Biochemist: The site on this universal stress protein from Alphaproteobacteria combines a strand, neighboring helices, and both greasy and charged side chains. How does a minibinder make up for the water it displaces from such a mixed surface?

The target sequence is: MDTETDRGYKMYRKIMVPVDLAHTDSLGNALQVAADLSNHYDAPIVYVGITTSLPGPVAHNPEAFTRKLNAFAEEQASRHGITGEARTYISHDPARDLDTTLMKAIKENGVDLVIMASHTPGMAEHLFASNAGYLAQHAPISVFVIRS

The 93-residue starting binder is: MKRYKYKGVDPSKSPNTPKHGQAVIPANDDSIFAFLYMLRPGGFSEEFVEIVKKLLLEVENEIIAEFELEDGKLIVEIEKKGDKIFIEIREVR

Co-folded model of the target and the binder:
């Protein structure tokens, strides 16, 4: 609803929040910040989850994982009064491929802000450094990492 | 490297404002202004945001800014590496 049209500043158009469904209790600050910014800028959120095709602690297969991620996004949308959607990405080795998979999600969903929880210094640097080609083609991307 | 010390600037609007975070943004004005818009909903005061704006626009290499608090400091580190700006905000007691 805020139509500040602008004195040369861009509003955020879409926010990405990576979600670890196995540890949702550690996401609280990041989820709240994302919802506040989504409401403030009237920007929808895409919740991104990454899974393997093999059975894991969250789900036995990607279809079951996607149902859980959709339910998560719907609960967030209802709780915070925001527009939210879910996207599942399948990775053969999520620990190795995290940054590559997140960069794919950024490109495919057209996001301009990433908000994530992390206790690891340098995660934002790592994510940003591996997307040079995408940045050359698109509006600037910001990454905000919330630490407790 | 430039160092700044600020006294009498309250960086937060409320006691629940997160005082730790990192950001990486492209080193251009549009990205700087987008980052500054994020700080306001994040609970930082207008005076603090205006100071951070000035620092982000002037950074050539590295800036460390310390904001004196009643029981510690808030440290803002800004580093420009190539075409990117790295920002860290942390509280130290």
């Amino acid at each position: 609803m805020d139509t500040e049209t602008d004195r040369g500043y861009k509003m955020y158009r879409k926010i990405m929040v990576p979600v670890d469904l196995a540890h949702t209790d550690s996401l609280g600050n990041a989820l709240q910040v994302a919802a506040d910014l989504s409401n403030h800028y009237d920007a929808p959120i895409v919740y991104v989850g990454i899974t393997t095709s093999l059975p894991g602690p969250v789900a036995h297969n990607p279809e079951a994982f996607t149902r859980k991620l959709n339910a998560f996004a719907e609960e967030q949308a209802s709780r915070h009064g925001i527009t939210g959607e879910a996207r599942t990405y399948i990775s053969h080795d999520p620990a190795r491929d995290l940054d590559t998979t997140l960069m794919k999600a950024i490109k495919e969903n057209g996001v301009d802000l990433v908000i994530m929880a992390s206790h690891t210094p340098g995660m934002a640097e790592h994510l940003f450094a591996s997307n040079a080609g995408y940045l050359a083609q698109h509006a600037p991307i910001s990454v905000f990492v919330i630490r407790s | 490297m430039k160092r700044y010390k600020y006294k009498g600037v309250d960086p937060s609007k409320s006691p629940n404002t997160p005082k730790h975070g990192q950001a990486v943004i492209p080193a251009n004005d549009d990205s700087i202004f987008a980052f500054l818009y994020m700080l306001r909903p994040g609970g930082f005061s207008e005076e603090f945001v205006e100071i951070v704006k000035k620092l982000l626009l002037e950074v050539e290499n590295e800036i460390i800014a310390e904001f004196e608090l009643e029981d510690g400091k808030l440290i803002v580190e800004i580093e420009k590496k190539g075409d990117k700006i790295f920002i860290e905000i942390r509280e130290v007691r």

Structural biologist: Every structure and binding effect we discuss is computed rather than measured. In the starting model, the binder's second strand pairs with a target strand, with binder Q22 and V24 making backbone hydrogen bonds to target V145 and V143. The binder's first helix lies against target Y12, Y41 and F144. Each new design is compared with the best design so far.

Biochemist: What does P26S, in the binder's second strand, do?

Structural biologist: It gives a poorer predicted binder. The proline rests against target F128 and P140, whereas the serine design cannot be placed reliably. Serine offers less nonpolar surface and a more flexible backbone, and either could matter.

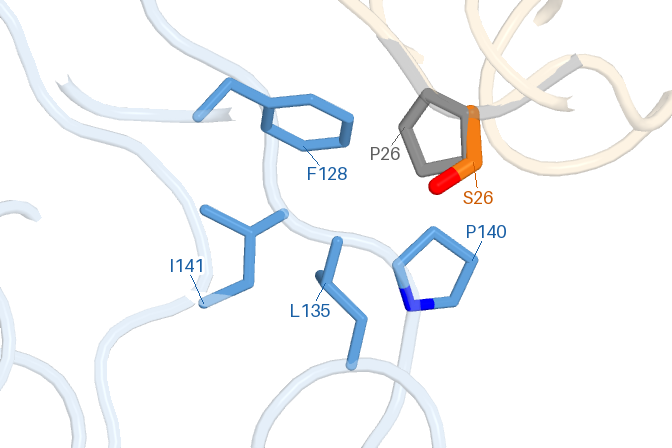
P26S is laid onto the earlier pose near target F128, L135, P140 and I141, with the old side chain gray, the new one orange and target residues blue. Here and below, any dashes link polar atoms that lie close in one sampled model; a bond that most other predictions lack is treated as absent in the text.

Biochemist: And a hydrophobic residue there, P26L?

Structural biologist: That also ranks worse than the start, and its position on the target is uncertain. Greasiness alone apparently cannot replace proline beside target F128 and P140.

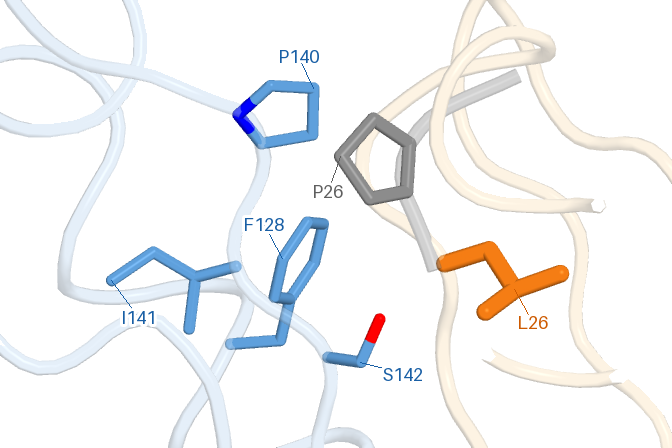
P26L is overlaid on the earlier pose beside target F128, P140, I141 and S142.

Biochemist: How about an amide, with P26N?

Structural biologist: It is predicted to impair binding. Again there is no dependable arrangement to inspect, but three different replacements faring poorly suggest that proline's compact, rigid ring is what counts. The starting design stays.

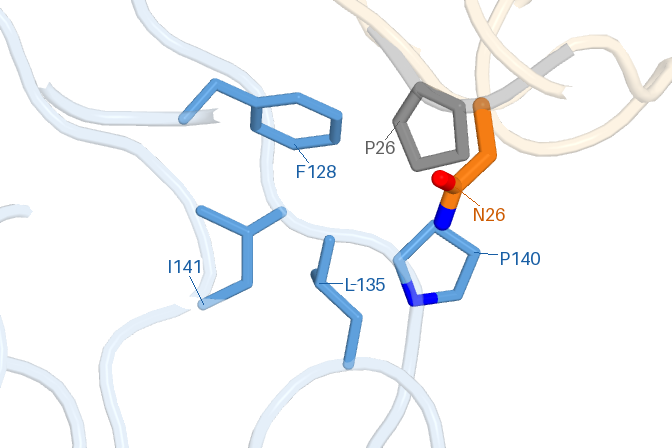
P26N is superimposed on the earlier pose with target F128, L135, P140 and I141.

Biochemist: What happens with P41K in the binder's first helix?

Structural biologist: This design is predicted to bind more tightly and becomes the best design so far. Proline has no consistent partner, while lysine lies against target D36. A positive side chain plausibly suits that acidic neighbor, and removing proline may also help the helix.

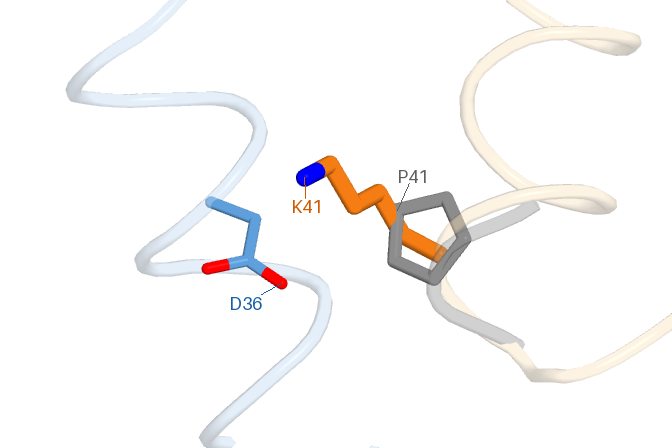
P41K is shown near target D36, with the old binder laid onto the new pose.

Biochemist: Back on the second strand, what about A23M?

Structural biologist: It ranks far worse, so alanine stays. The alanine methyl sits against target F144, and with methionine no convincing complex emerges. There is probably too little room for a long side chain where the strands pair.

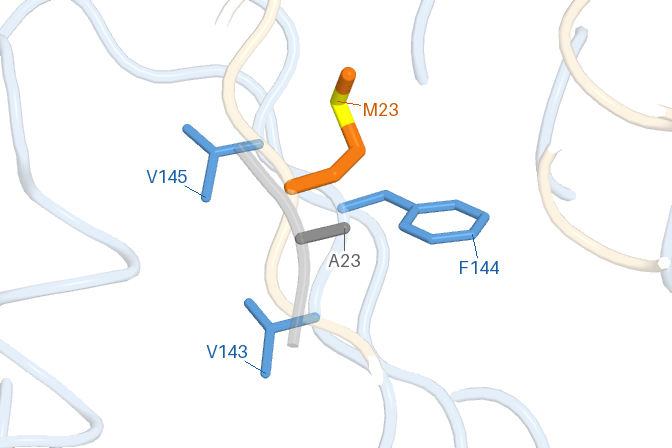
A23M appears beside target V143, F144 and V145.

Biochemist: How does F33E, in the first helix, fare?

Structural biologist: It is predicted to be helpful and is carried forward with P41K. Both phenylalanine and glutamate only graze target Y41, so the local contacts don't explain the gain. Elsewhere, binder Q22 now meets target F128. Glutamate may simply suit a position left largely in water.

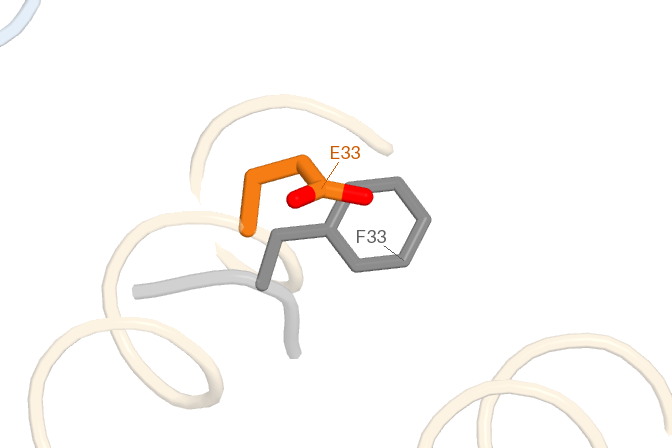
F33E is shown with no target residue near enough to draw.

Biochemist: One turn along that helix, what does Y37N give?

Structural biologist: A far poorer predicted binder. In the best design so far, the tyrosine leans on target L37 and H40; asparagine instead hydrogen-bonds to target H40 and Y41. Its neighbors change partners too: binder A34 trades target Y41 for M11, and binder M38 trades target V33 for L37. The hydrogen bonds seem not to repay the loss of a broad ring, perhaps because those polar groups must first give up water.

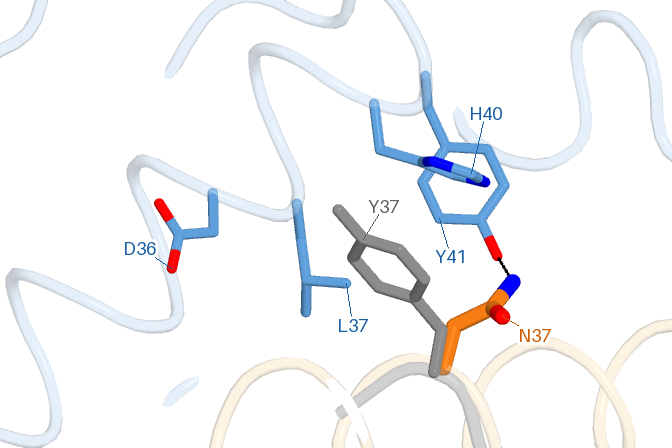
Y37N is drawn with target D36, L37, H40 and Y41.

Biochemist: What if P26S is made with K41 and E33 already in the binder?

Structural biologist: It is predicted to bind far more weakly. Here proline nestles against target I141 and S142, while serine only skims those two and P140. That supports the idea that the ring supplies a close fit, and proline is kept.

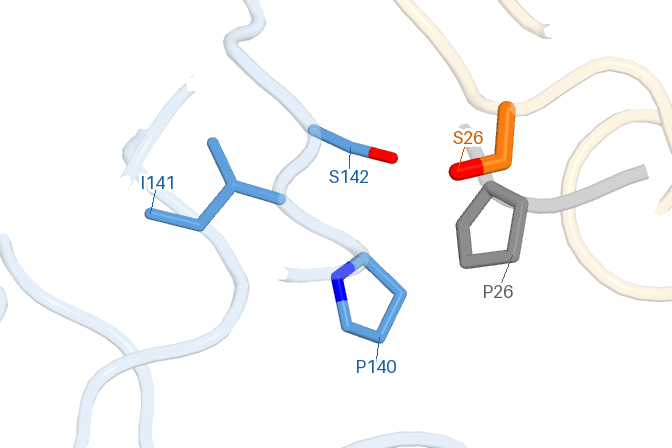
P26S is seen next to target P140, I141 and S142.

Biochemist: And F35S in the first helix?

Structural biologist: That design ranks worse. Serine still touches target F144, as phenylalanine does, and binder H20 gains a hydrogen bond to target R147. Keeping a contact does not mean keeping its value, though: serine presumably covers much less of the target's aromatic ring.

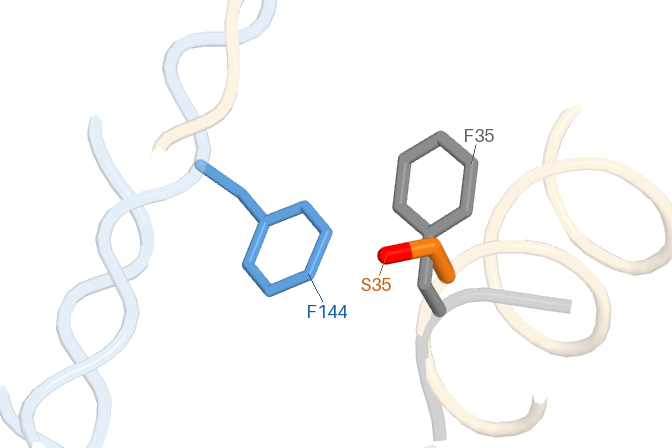
F35S is pictured with target F144.

Biochemist: What about N28Y, in the loop leading into that helix?

Structural biologist: It is predicted to be harmful, so it is left out. Asparagine makes no lasting contact with the target, and tyrosine reaches target M11. The added contact doesn't account for the result, although the loop might favor a backbone shape that asparagine adopts more easily.

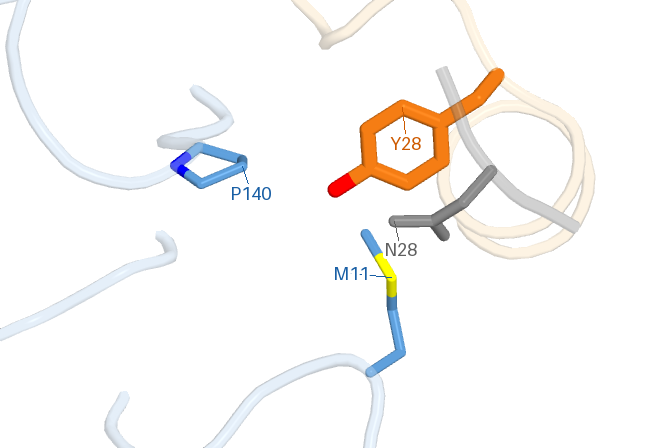
N28Y is displayed near target M11 and P140.

Biochemist: What does G21I do in the second strand?

Structural biologist: It makes a far better predicted binder, now the best design so far with P41K and F33E retained. Glycine only brushes target V145, whereas isoleucine settles against target I146. Nearby, binder P18 also meets I146, and binder K19 forms a backbone hydrogen bond with target R147 and touches target S148. Isoleucine branches close to the backbone and favors strands, so it likely both covers a hydrophobic patch and helps extend the pairing.

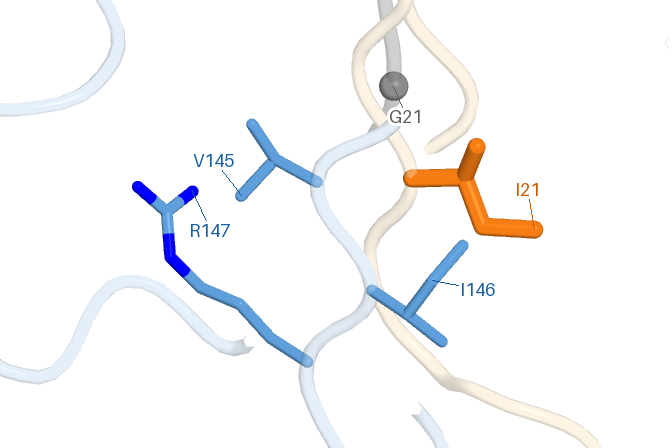
G21I is shown alongside target V145, I146 and R147.

Biochemist: Suppose that side chain is one carbon smaller, I21V?

Structural biologist: The design ranks about the same, and isoleucine stays. Valine loses the contact with target I146 and only just reaches V145. Since valine also favors strands, the advantage over glycine may owe more to backbone preference than to that particular contact.

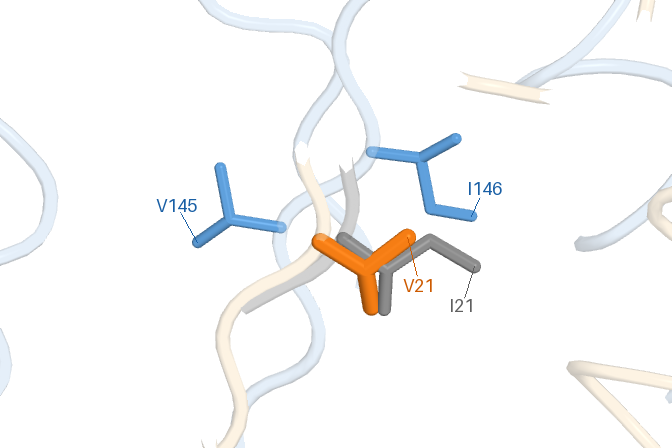
I21V appears with target V145 and I146.

Biochemist: In the first helix, how does Y37F compare?

Structural biologist: It is predicted to be harmless but brings no clear gain, so tyrosine is retained. Phenylalanine keeps the contacts with target L37 and H40 and adds D36, while binder F86 picks up target F128. Taken with the asparagine design, this suggests that the ring matters and the hydroxyl is dispensable.

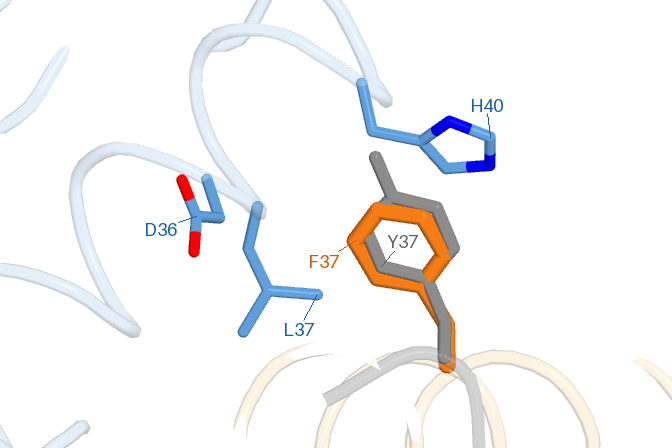
Y37F is drawn beside target D36, L37 and H40.

Biochemist: And next door, M38R?

Structural biologist: That is predicted to impair binding severely. Methionine lies among target V33, F144 and I146, and the arginine design has no trustworthy placement. Those partners are all nonpolar, so burying a charge among them is probably costly.

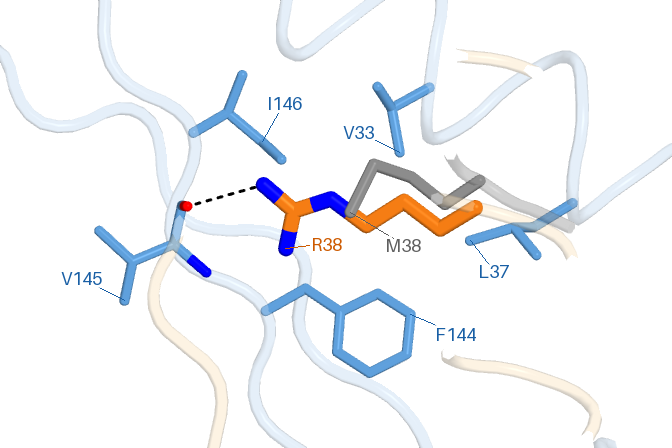
M38R is shown with target V33, L37, F144, V145 and I146.

Biochemist: What comes of A34L in the same helix?

Structural biologist: It ranks far worse. Alanine fits against target Y12 and Y41; leucine touches both, plus target L37, L113 and F144. More contacts need not mean a better fit. My inference is that leucine crowds a tight space and disturbs how the helix sits.

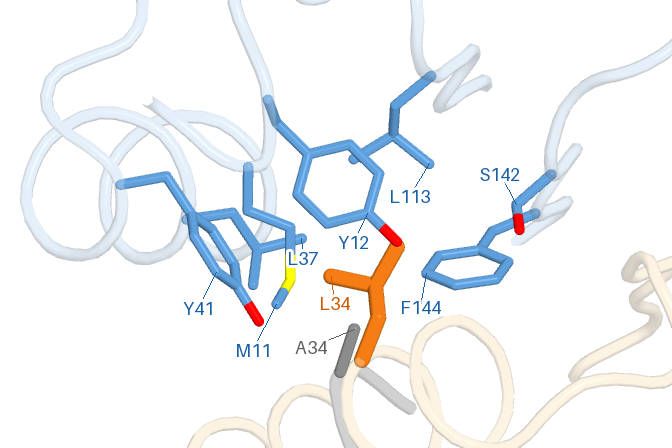
A34L is seen among target residues including Y12, L37, Y41, L113 and F144.

Biochemist: What about exchanging the binder's lysine for arginine, K41R?

Structural biologist: Predicted binding is essentially unchanged, and lysine stays. Arginine keeps the contact with target D36 and adds a salt bridge to it, while binder Q22 loses a hydrogen bond to target R147. These changes may offset each other, or either positive residue may be enough.

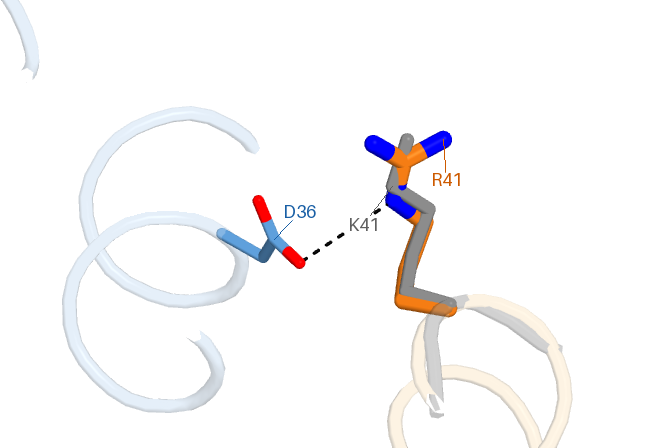
K41R is pictured beside target D36.

Biochemist: How does H20K fare in the second strand?

Structural biologist: It ranks about level, so histidine is kept. Both residues lie against target R147 and hydrogen-bond to it backbone to backbone. Histidine's additional hydrogen bond to R147 disappears, as does the one from binder Q22, which suggests that those bonds contribute little overall.

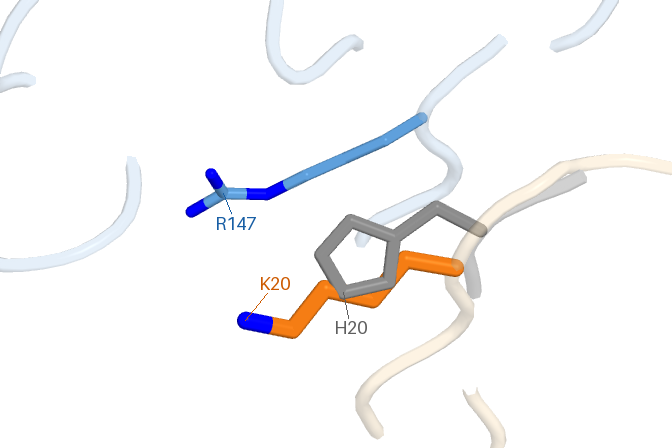
H20K is displayed with target R147.

Biochemist: And A34G, in the first helix?

Structural biologist: The mutation is predicted to be roughly neutral and isn't carried forward. Alanine's packing against target Y12 and Y41 gives way to faint contacts with those residues and with target L37 and F144. Set beside leucine, this suggests that the position tolerates a gap much better than extra bulk.

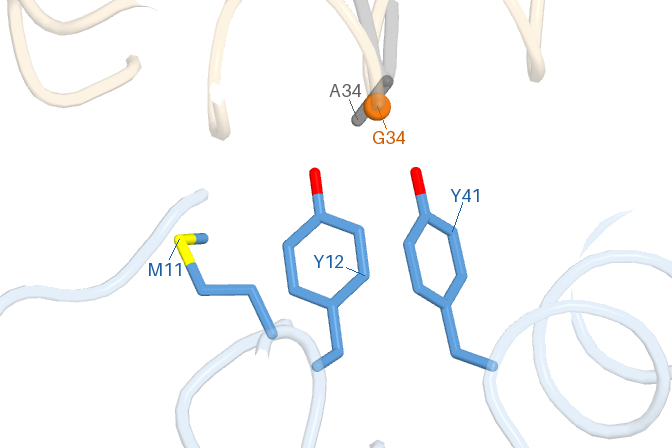
A34G is shown near target M11, Y12 and Y41.

Biochemist: Which design is best overall?

Structural biologist: The one combining G21I, F33E and P41K. It ranks far better than the start, and its interface is predicted with confidence.

Its sequence is: MKRYKYKGVDPSKSPNTPKHIQAVIPANDDSIEAFLYMLRKGGFSEEFVEIVKKLLLEVENEIIAEFELEDGKLIVEIEKKGDKIFIEIREVR

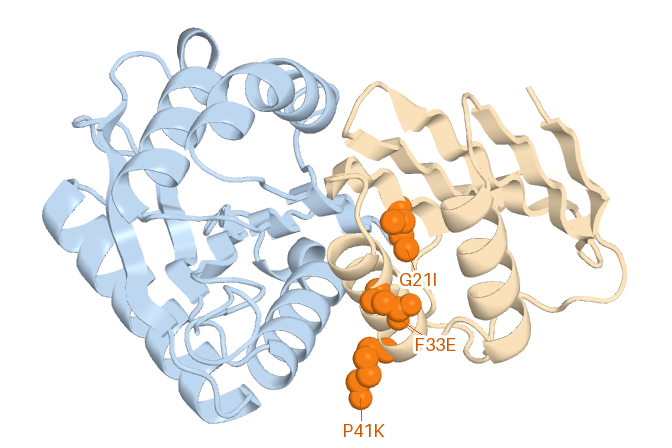
The whole final complex shows the target in pale blue and the binder in pale orange, with side chains that differ from the start as orange spheres.

Biochemist: So what does this target want from a binder?

Structural biologist: The predictions favor a strand paired along target V143 to R147, with a helix covering the hydrophobic surface beside it. On the binder's strand, they prefer isoleucine or valine at 21, a small alanine at 23 and proline at 26. Position 20 pairs through its backbone and accepts histidine or lysine.

On the binder's helix, they favor alanine or glycine at 34, aromatic rings at 35 and 37, and methionine at 38 against target V33, F144 and I146. Charge suits the margins: lysine or arginine at binder 41 beside target D36, and glutamate at binder 33, for less certain reasons.

They argue against bulk at binder 23 or 34, arginine at 38, tyrosine at 28, small polar replacements for the rings at 35 and 37, and giving up the proline at 26. In these models, a side chain's size and its suitability for the backbone appear to be better guides than how many target residues it touches.